The target is the co-chaperone DjlA N-terminal domain-containing protein from a Gammaproteobacteria bacterium: MESRSNADAIECYSFLVMFANDGLIDAAELAFCEKLALADGVVDDDERDVLRRIFSRVDPARLAPQVRDEIASFRARYGI

The starting design is a 79-residue minibinder: SPEKELERDLKKLIRSLKKLVRQLRRAKRKGASERRKKRLVKKVLRLAQDFFEDHEKVSEKDFERIMREVRKAYLILQQ

This is the structural model for those sequences.
Amino acid sequence: MESRSNADAIECYSFLVMFANDGLIDAAELAFCEKLALADGVVDDDERDVLRRIFSRVDPARLAPQVRDEIASFRARYGI
Amino acid sequence: SPEKELERDLKKLIRSLKKLVRQLRRAKRKGASERRKKRLVKKVLRLAQDFFEDHEKVSEKDFERIMREVRKAYLILQQ
């Protein structure tokens, strides 16, 4: 049986967030994406691929500083 | 009880999400403005976010029920 992965949920949620917010994500929305990715304690390759795509779409200059810093930290920790 | 409150809130959430998804689908088919579609999506997200903030422990089954509606909104916009 395949392992549980939230890659699809992350993609759907983050796409809608960025669509509704003109390419921005706030701290609570980011925390939810991180929670989905870490549901079983690891970020799998499918989740990593989705997160890379999401984070490539966000303009760092438009993000709140704490959101920008958290994205960078999360990417570094989990190889994203 | 917290479990009964969750189930009541979940039923209300799913009903509201289905209504918003139907509105989004109609808006997409009729060529509605981007602003209208963004407003509908913001409502979908707000409802889901509020539910998850109020109910920290949600079963996988209940999570999938919610995400099924969220996925419908995603798919509508992917066309």

The site is mostly helical. Target F15, L16, V17, F19, A20, F32 and L36 offer a nonpolar surface, accompanied by charged residues such as D8, D22 and K35. The binder faces it with helices 2 and 3. Every structure and binding effect described here is computed, not measured. Each step changes the parent, the best binder so far.

Step 1, E34M+V41P+L77K, is predicted to weaken binding greatly. In the parent, V41 rests on target L16, F19 and A20, and L77 on target F15 and F19. The variant cannot be placed reliably. Proline probably disturbs helix 2, while lysine would bring charge to an aromatic patch.

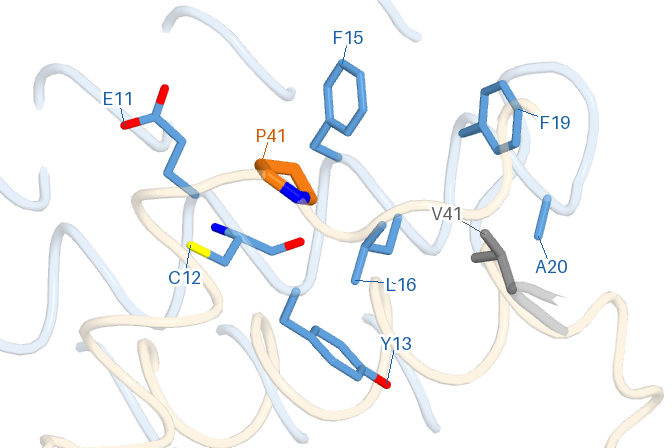
V41P overlaid on the parent's pose near target L16, F19 and A20, with the old side chain gray, the new orange and target residues blue. Here and below, any dashes link polar atoms that lie close in one sampled model; only those that persist from model to model count as bonds in the text.

With K38E+E60Q in step 2, predicted affinity falls. Binder E38 still lies against target F19 and A20, but the salt bridge to target D22 is gone, as is that from binder E60 to target R4. Either loss could be responsible.

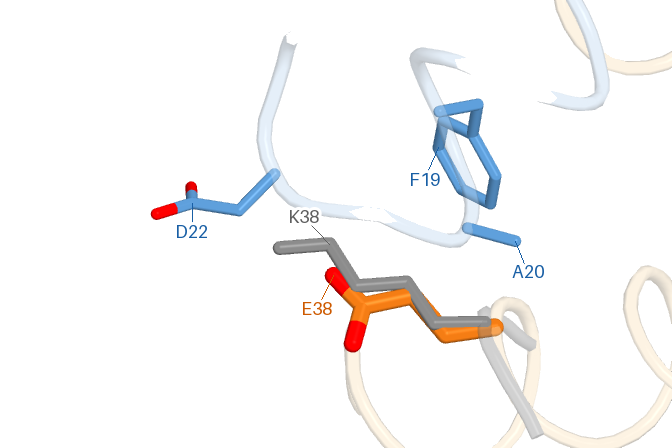
K38E beside target F19, A20 and D22.

Step 3, K42R+Y74T, is predicted to be neutral. Threonine gives up tyrosine's hydrogen bond to target E11 but makes one to the backbone of target C12, and arginine bonds to the backbone of target A20. These exchanges may balance, and the starting design remains the parent.

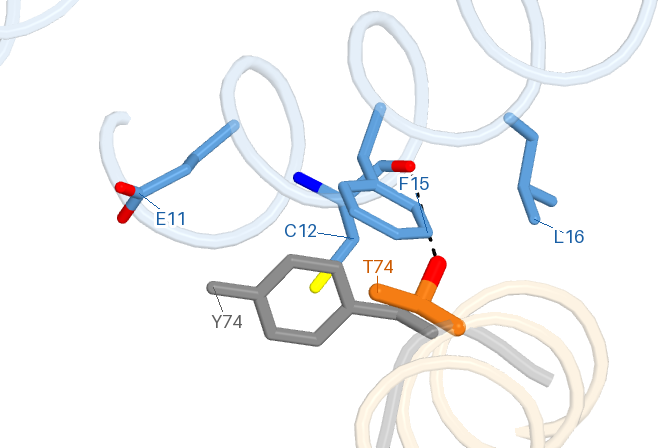
Y74T with target E11, C12, F15 and L16.

F52L+L77F+Q78L leaves predicted affinity about the same in step 4. Binder L52 still meets target F32, and F77 still meets target F15 and F19, although L78 loses hold of target F15. Exchanging nonpolar side chains seems tolerable at 52 and 77.

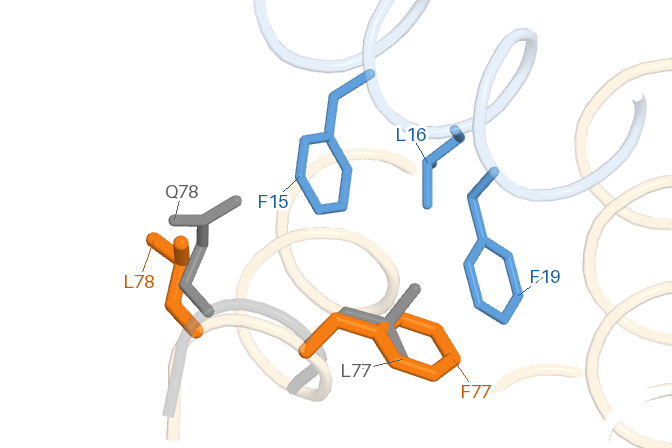
L77F+Q78L near target F15, L16 and F19.

Step 5, F52G+F63M, is predicted to strengthen binding and becomes the parent. Binder F63 lay against target A9 and L36, whereas methionine reaches target F32, K35, L36 and A39. Glycine gives up the packing on target F32, which binder A48 now touches, and binder Q49 gains target A28 and E29. Removing the rings may let the helices settle differently, though neither change is tested alone.

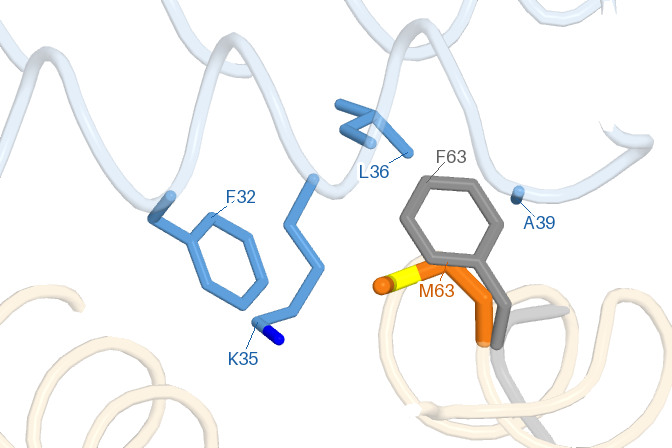
F63M with target F32, K35, L36 and A39, the old binder overlaid on the new pose.

In step 6, E56Q+S59M+R71L is predicted to be strongly deleterious. Binder Q56 keeps the backbone hydrogen bond to target K35, and L71 still touches target C12, but binder H55 loses its own backbone bond to target K35. The loop may have shifted, though the contacts hardly explain so large an effect.

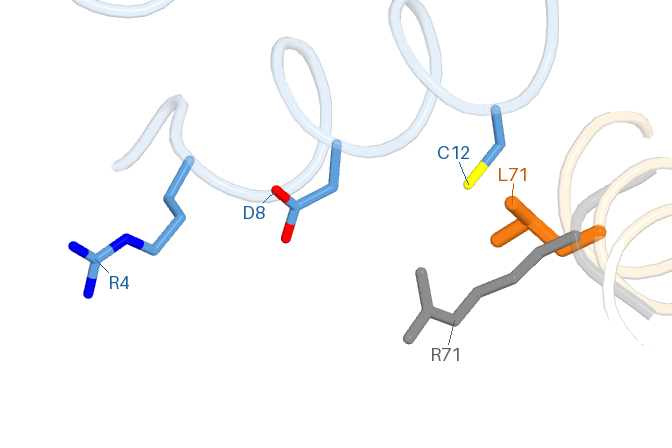
R71L near target R4, D8 and C12.

Step 7 introduces L45I+Y74A+L77I, and predicted affinity rises. Binder I45 keeps target Y13, L16 and V17 and adds E29, while I77 retains target F15 and F19. Alanine at 74 no longer reaches target F15, but binder V70, A73 and Q78 gain target Y13, L16 and F15, respectively. Losing the bulky tyrosine may let helix 3 lie closer. All three changes are carried forward.

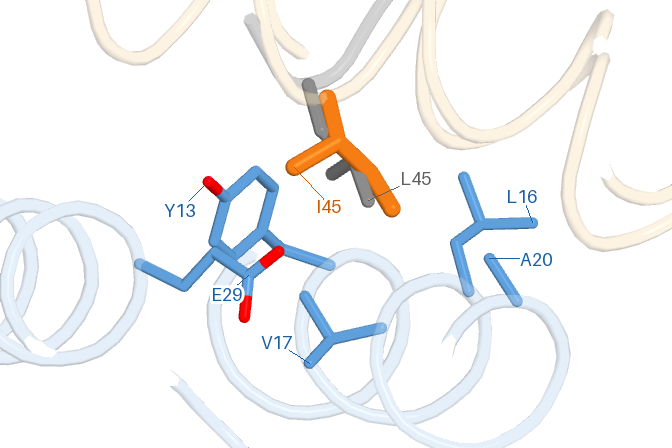
L45I among target Y13, L16, V17 and E29.

G52D+A73M+A74I, in step 8, is predicted to weaken binding sharply. Aspartate gains a salt bridge to target K35, and I74 reaches target F15. However, binder positions 45 and 73 lose target L16, and binder E56 loses its backbone bond to target K35. Enlarging three small residues may push their neighbors out of position.

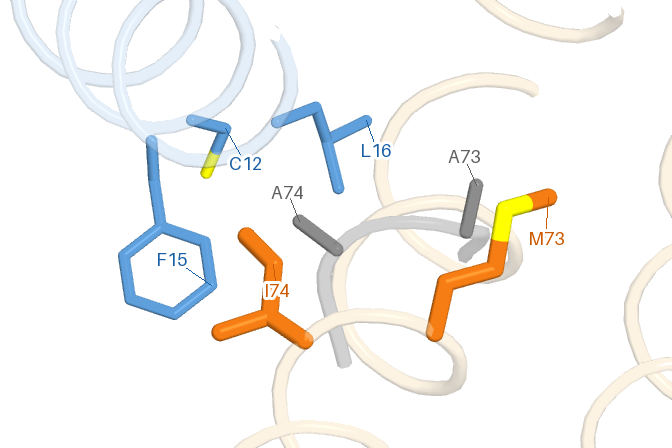
A73M+A74I beside target C12, F15 and L16.

With E34R+I45S+R71P in step 9, predicted affinity falls steeply. Binder I45 was seated on target Y13, L16, V17 and E29; serine loses L16 and only grazes the rest. Proline removes a salt bridge to target D8 and may distort helix 3. Closer contact between binder R34 and target F19 apparently cannot compensate.

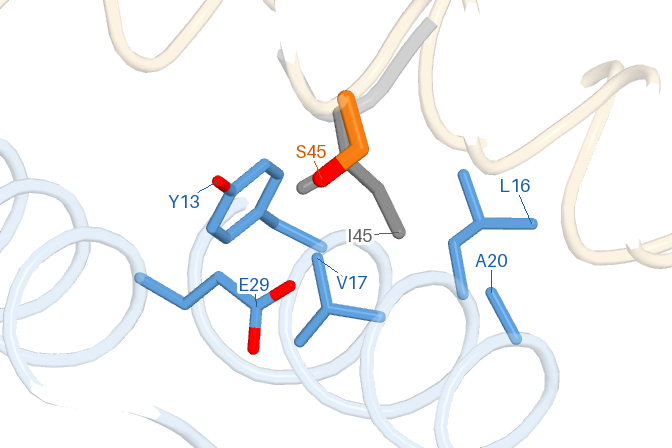
I45S with target Y13, L16, V17 and E29.

Step 10, Q49M+V58A, is predicted to be neutral. Methionine trades glutamine's hydrogen bond to target Y13 for broader packing across target Y13, A28, E29 and F32, perhaps an even exchange. Binder position 58 makes no lasting contact in either form.

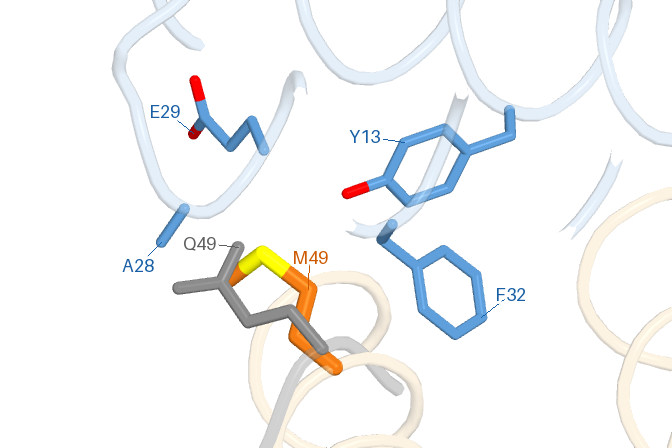
Q49M against target Y13, A28, E29 and F32.

In step 11, E53N+E56R+E60K has little effect on predicted affinity. Binder position 60 leaves target R4 for a salt bridge with target D40, while position 56 loses its backbone bond to target K35. The gain and loss may cancel, and the step 7 design remains the parent.

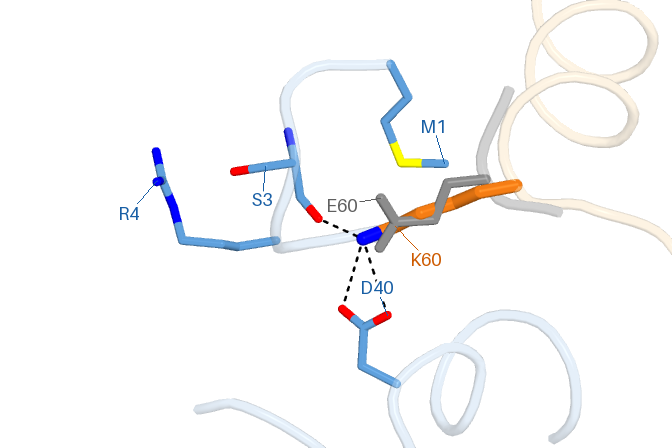
E60K near target R4 and D40.

Step 12, Q49V+D50G+E53Q, is predicted to be beneficial and supplies the new parent. Valine gives up the hydrogen bond to target Y13 and nestles against target A28, E29 and F32. Binder M63 gains target F32 and K35, although I45 loses target Y13 and A73 loses target L16. Positions 50 and 53 scarcely engage the target, so compact packing at 49 is a plausible cause, but its effect is not isolated.

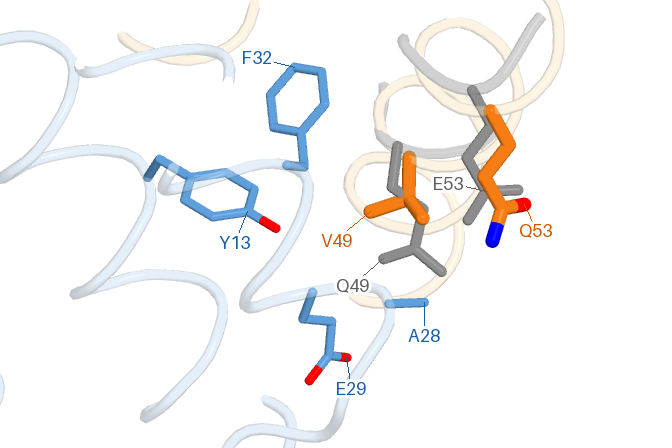
Q49V+E53Q with target Y13, A28, E29 and F32.

K38M+E56Y+I77L is predicted to weaken binding greatly in step 13, and no dependable bound arrangement emerges. Methionine cannot reproduce the salt bridge from binder K38 to target D22, and tyrosine may disrupt the loop beside target K35. Leucine served at 77 in earlier parents, making it a less likely cause.

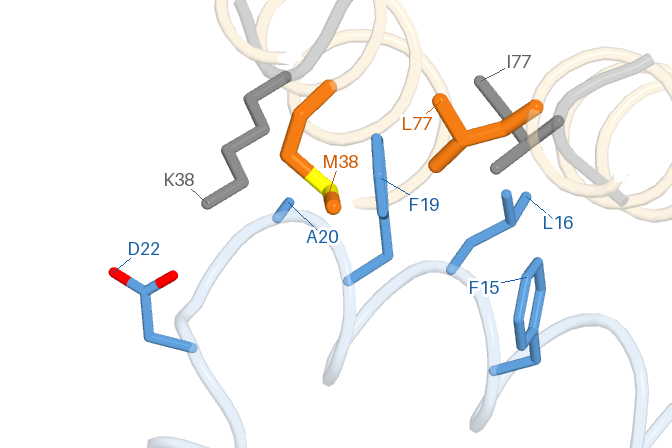
K38M+I77L overlaid on the parent's pose near target F15, F19, A20 and D22.

Step 14, V41I+R71K, is predicted to be neutral. Isoleucine covers the same target L16, F19 and A20 as valine. Lysine keeps target C12 and adds packing on target D8 and A9, a salt bridge to that aspartate and a hydrogen bond to the backbone of target S5. The contacts do not explain why this brings no benefit.

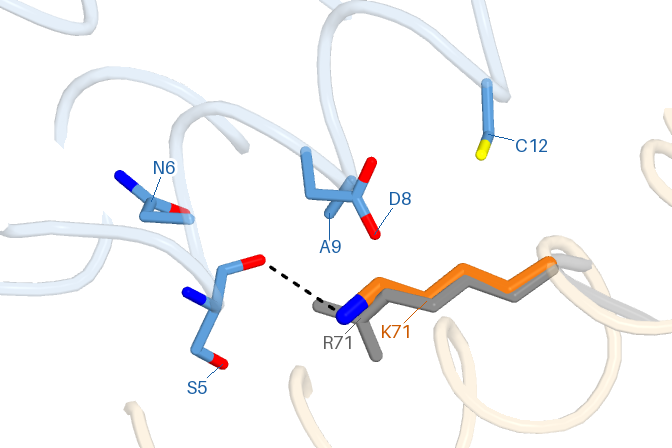
R71K among target S5, D8, A9 and C12.

With V41I+K42D in step 15, predicted affinity again holds steady. Isoleucine preserves valine's contacts. Binder K42 only brushed target A20 and N21, and this peripheral position may be why aspartate is tolerated near the like charge of target E29.

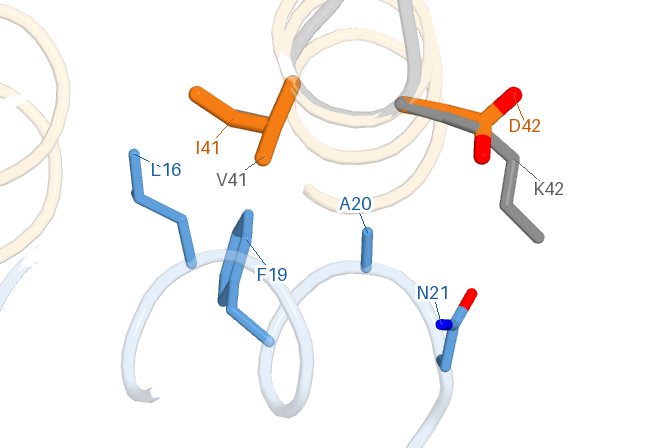
V41I+K42D beside target L16, F19, A20 and N21.

In step 16, A48I+R71V is predicted to leave binding much as it was. Binder I48 keeps target F32 and adds Y13, while V71 still touches target C12. Nearby, binder I45 trades target L16 for Y13, and V49 loses target F32, so packing seems merely redistributed.

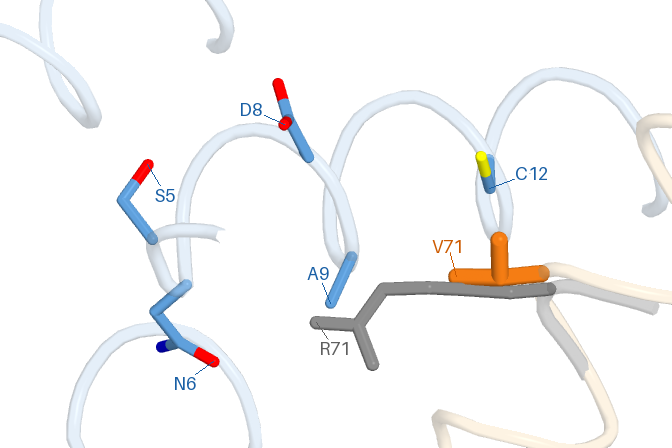
R71V near target D8, A9 and C12.

Step 17 restores three starting residues, I45L+G52F+I77L, and predicted affinity falls sharply. Phenylalanine meets target F32 and K35, but binder A48 loses the former and H55 loses its backbone bond to the latter. Both leucines keep most of the isoleucines' contacts, suggesting that the ring crowds this version of the interface.

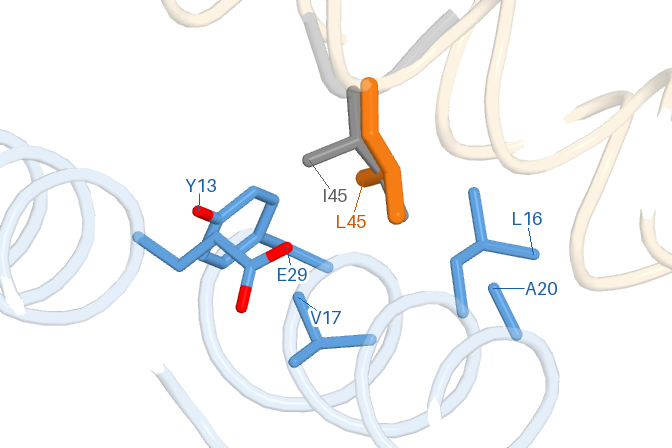
I45L among target Y13, L16, V17 and E29.

V41F+E56Q+K57M, in step 18, is predicted to be strongly deleterious. Phenylalanine loses all of valine's packing on target L16, F19 and A20, probably because it is too large to fit. Binder K37 also loses target F19, and position 56 loses its backbone bond to target K35. A new salt bridge from binder R46 to target D26 appears insufficient to offset this.

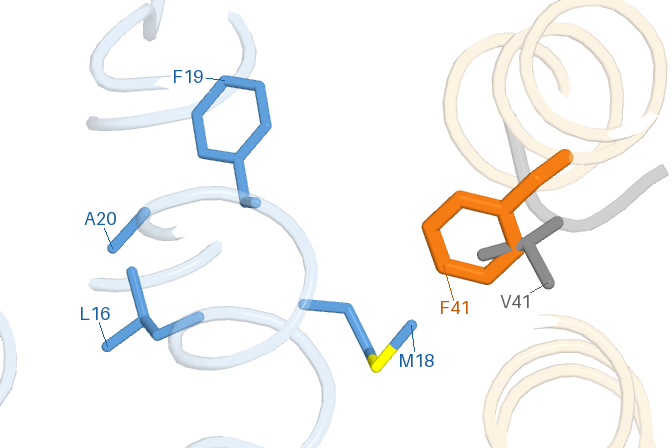
V41F with target L16, M18, F19 and A20.

The best design is that of step 12, carrying L45I+Q49V+D50G+F52G+E53Q+F63M+Y74A+L77I. Its interface is modelled with confidence, and its predicted binding is far stronger than at the start. Its sequence is: SPEKELERDLKKLIRSLKKLVRQLRRAKRKGASERRKKRLVKKVIRLAVGFGQDHEKVSEKDMERIMREVRKAALIIQQ

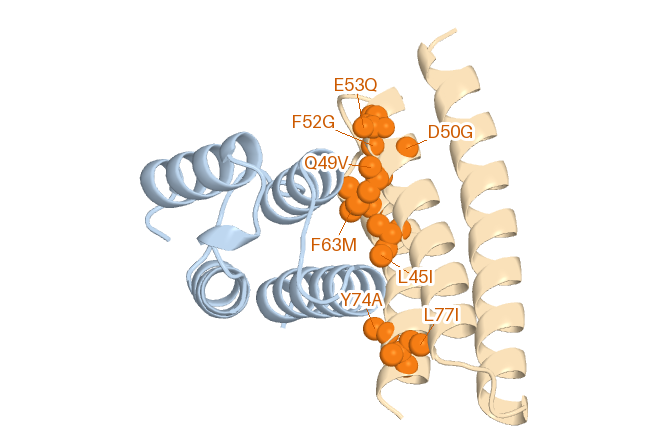
The final complex, with the target pale blue, the binder pale orange and side chains that differ from the start as orange spheres.

The predictions favor a binder that covers this target with moderately sized nonpolar side chains, although every preference is inferred from combined changes. On helix 2, they favor valine or isoleucine at 41 and isoleucine at 45 against the patch around target L16, with A48 and V49 against target F32 and glycine leaving room at 52. On helix 3, flexible M63 and M67 cover target F32 and L36, a small residue suits 74, and I77 meets target F15 and F19. Polar support comes from binder K38 paired with target D22, and from the backbone of binder H55 and E56 bonded to target K35. Additional salt bridges bring no clear predicted gain. The changes to avoid are proline in the interface helices, aromatic bulk at 41 or 52, polar side chains at 45 or 77, loss of the positive charge at 38, and those that pull the loop away from target K35.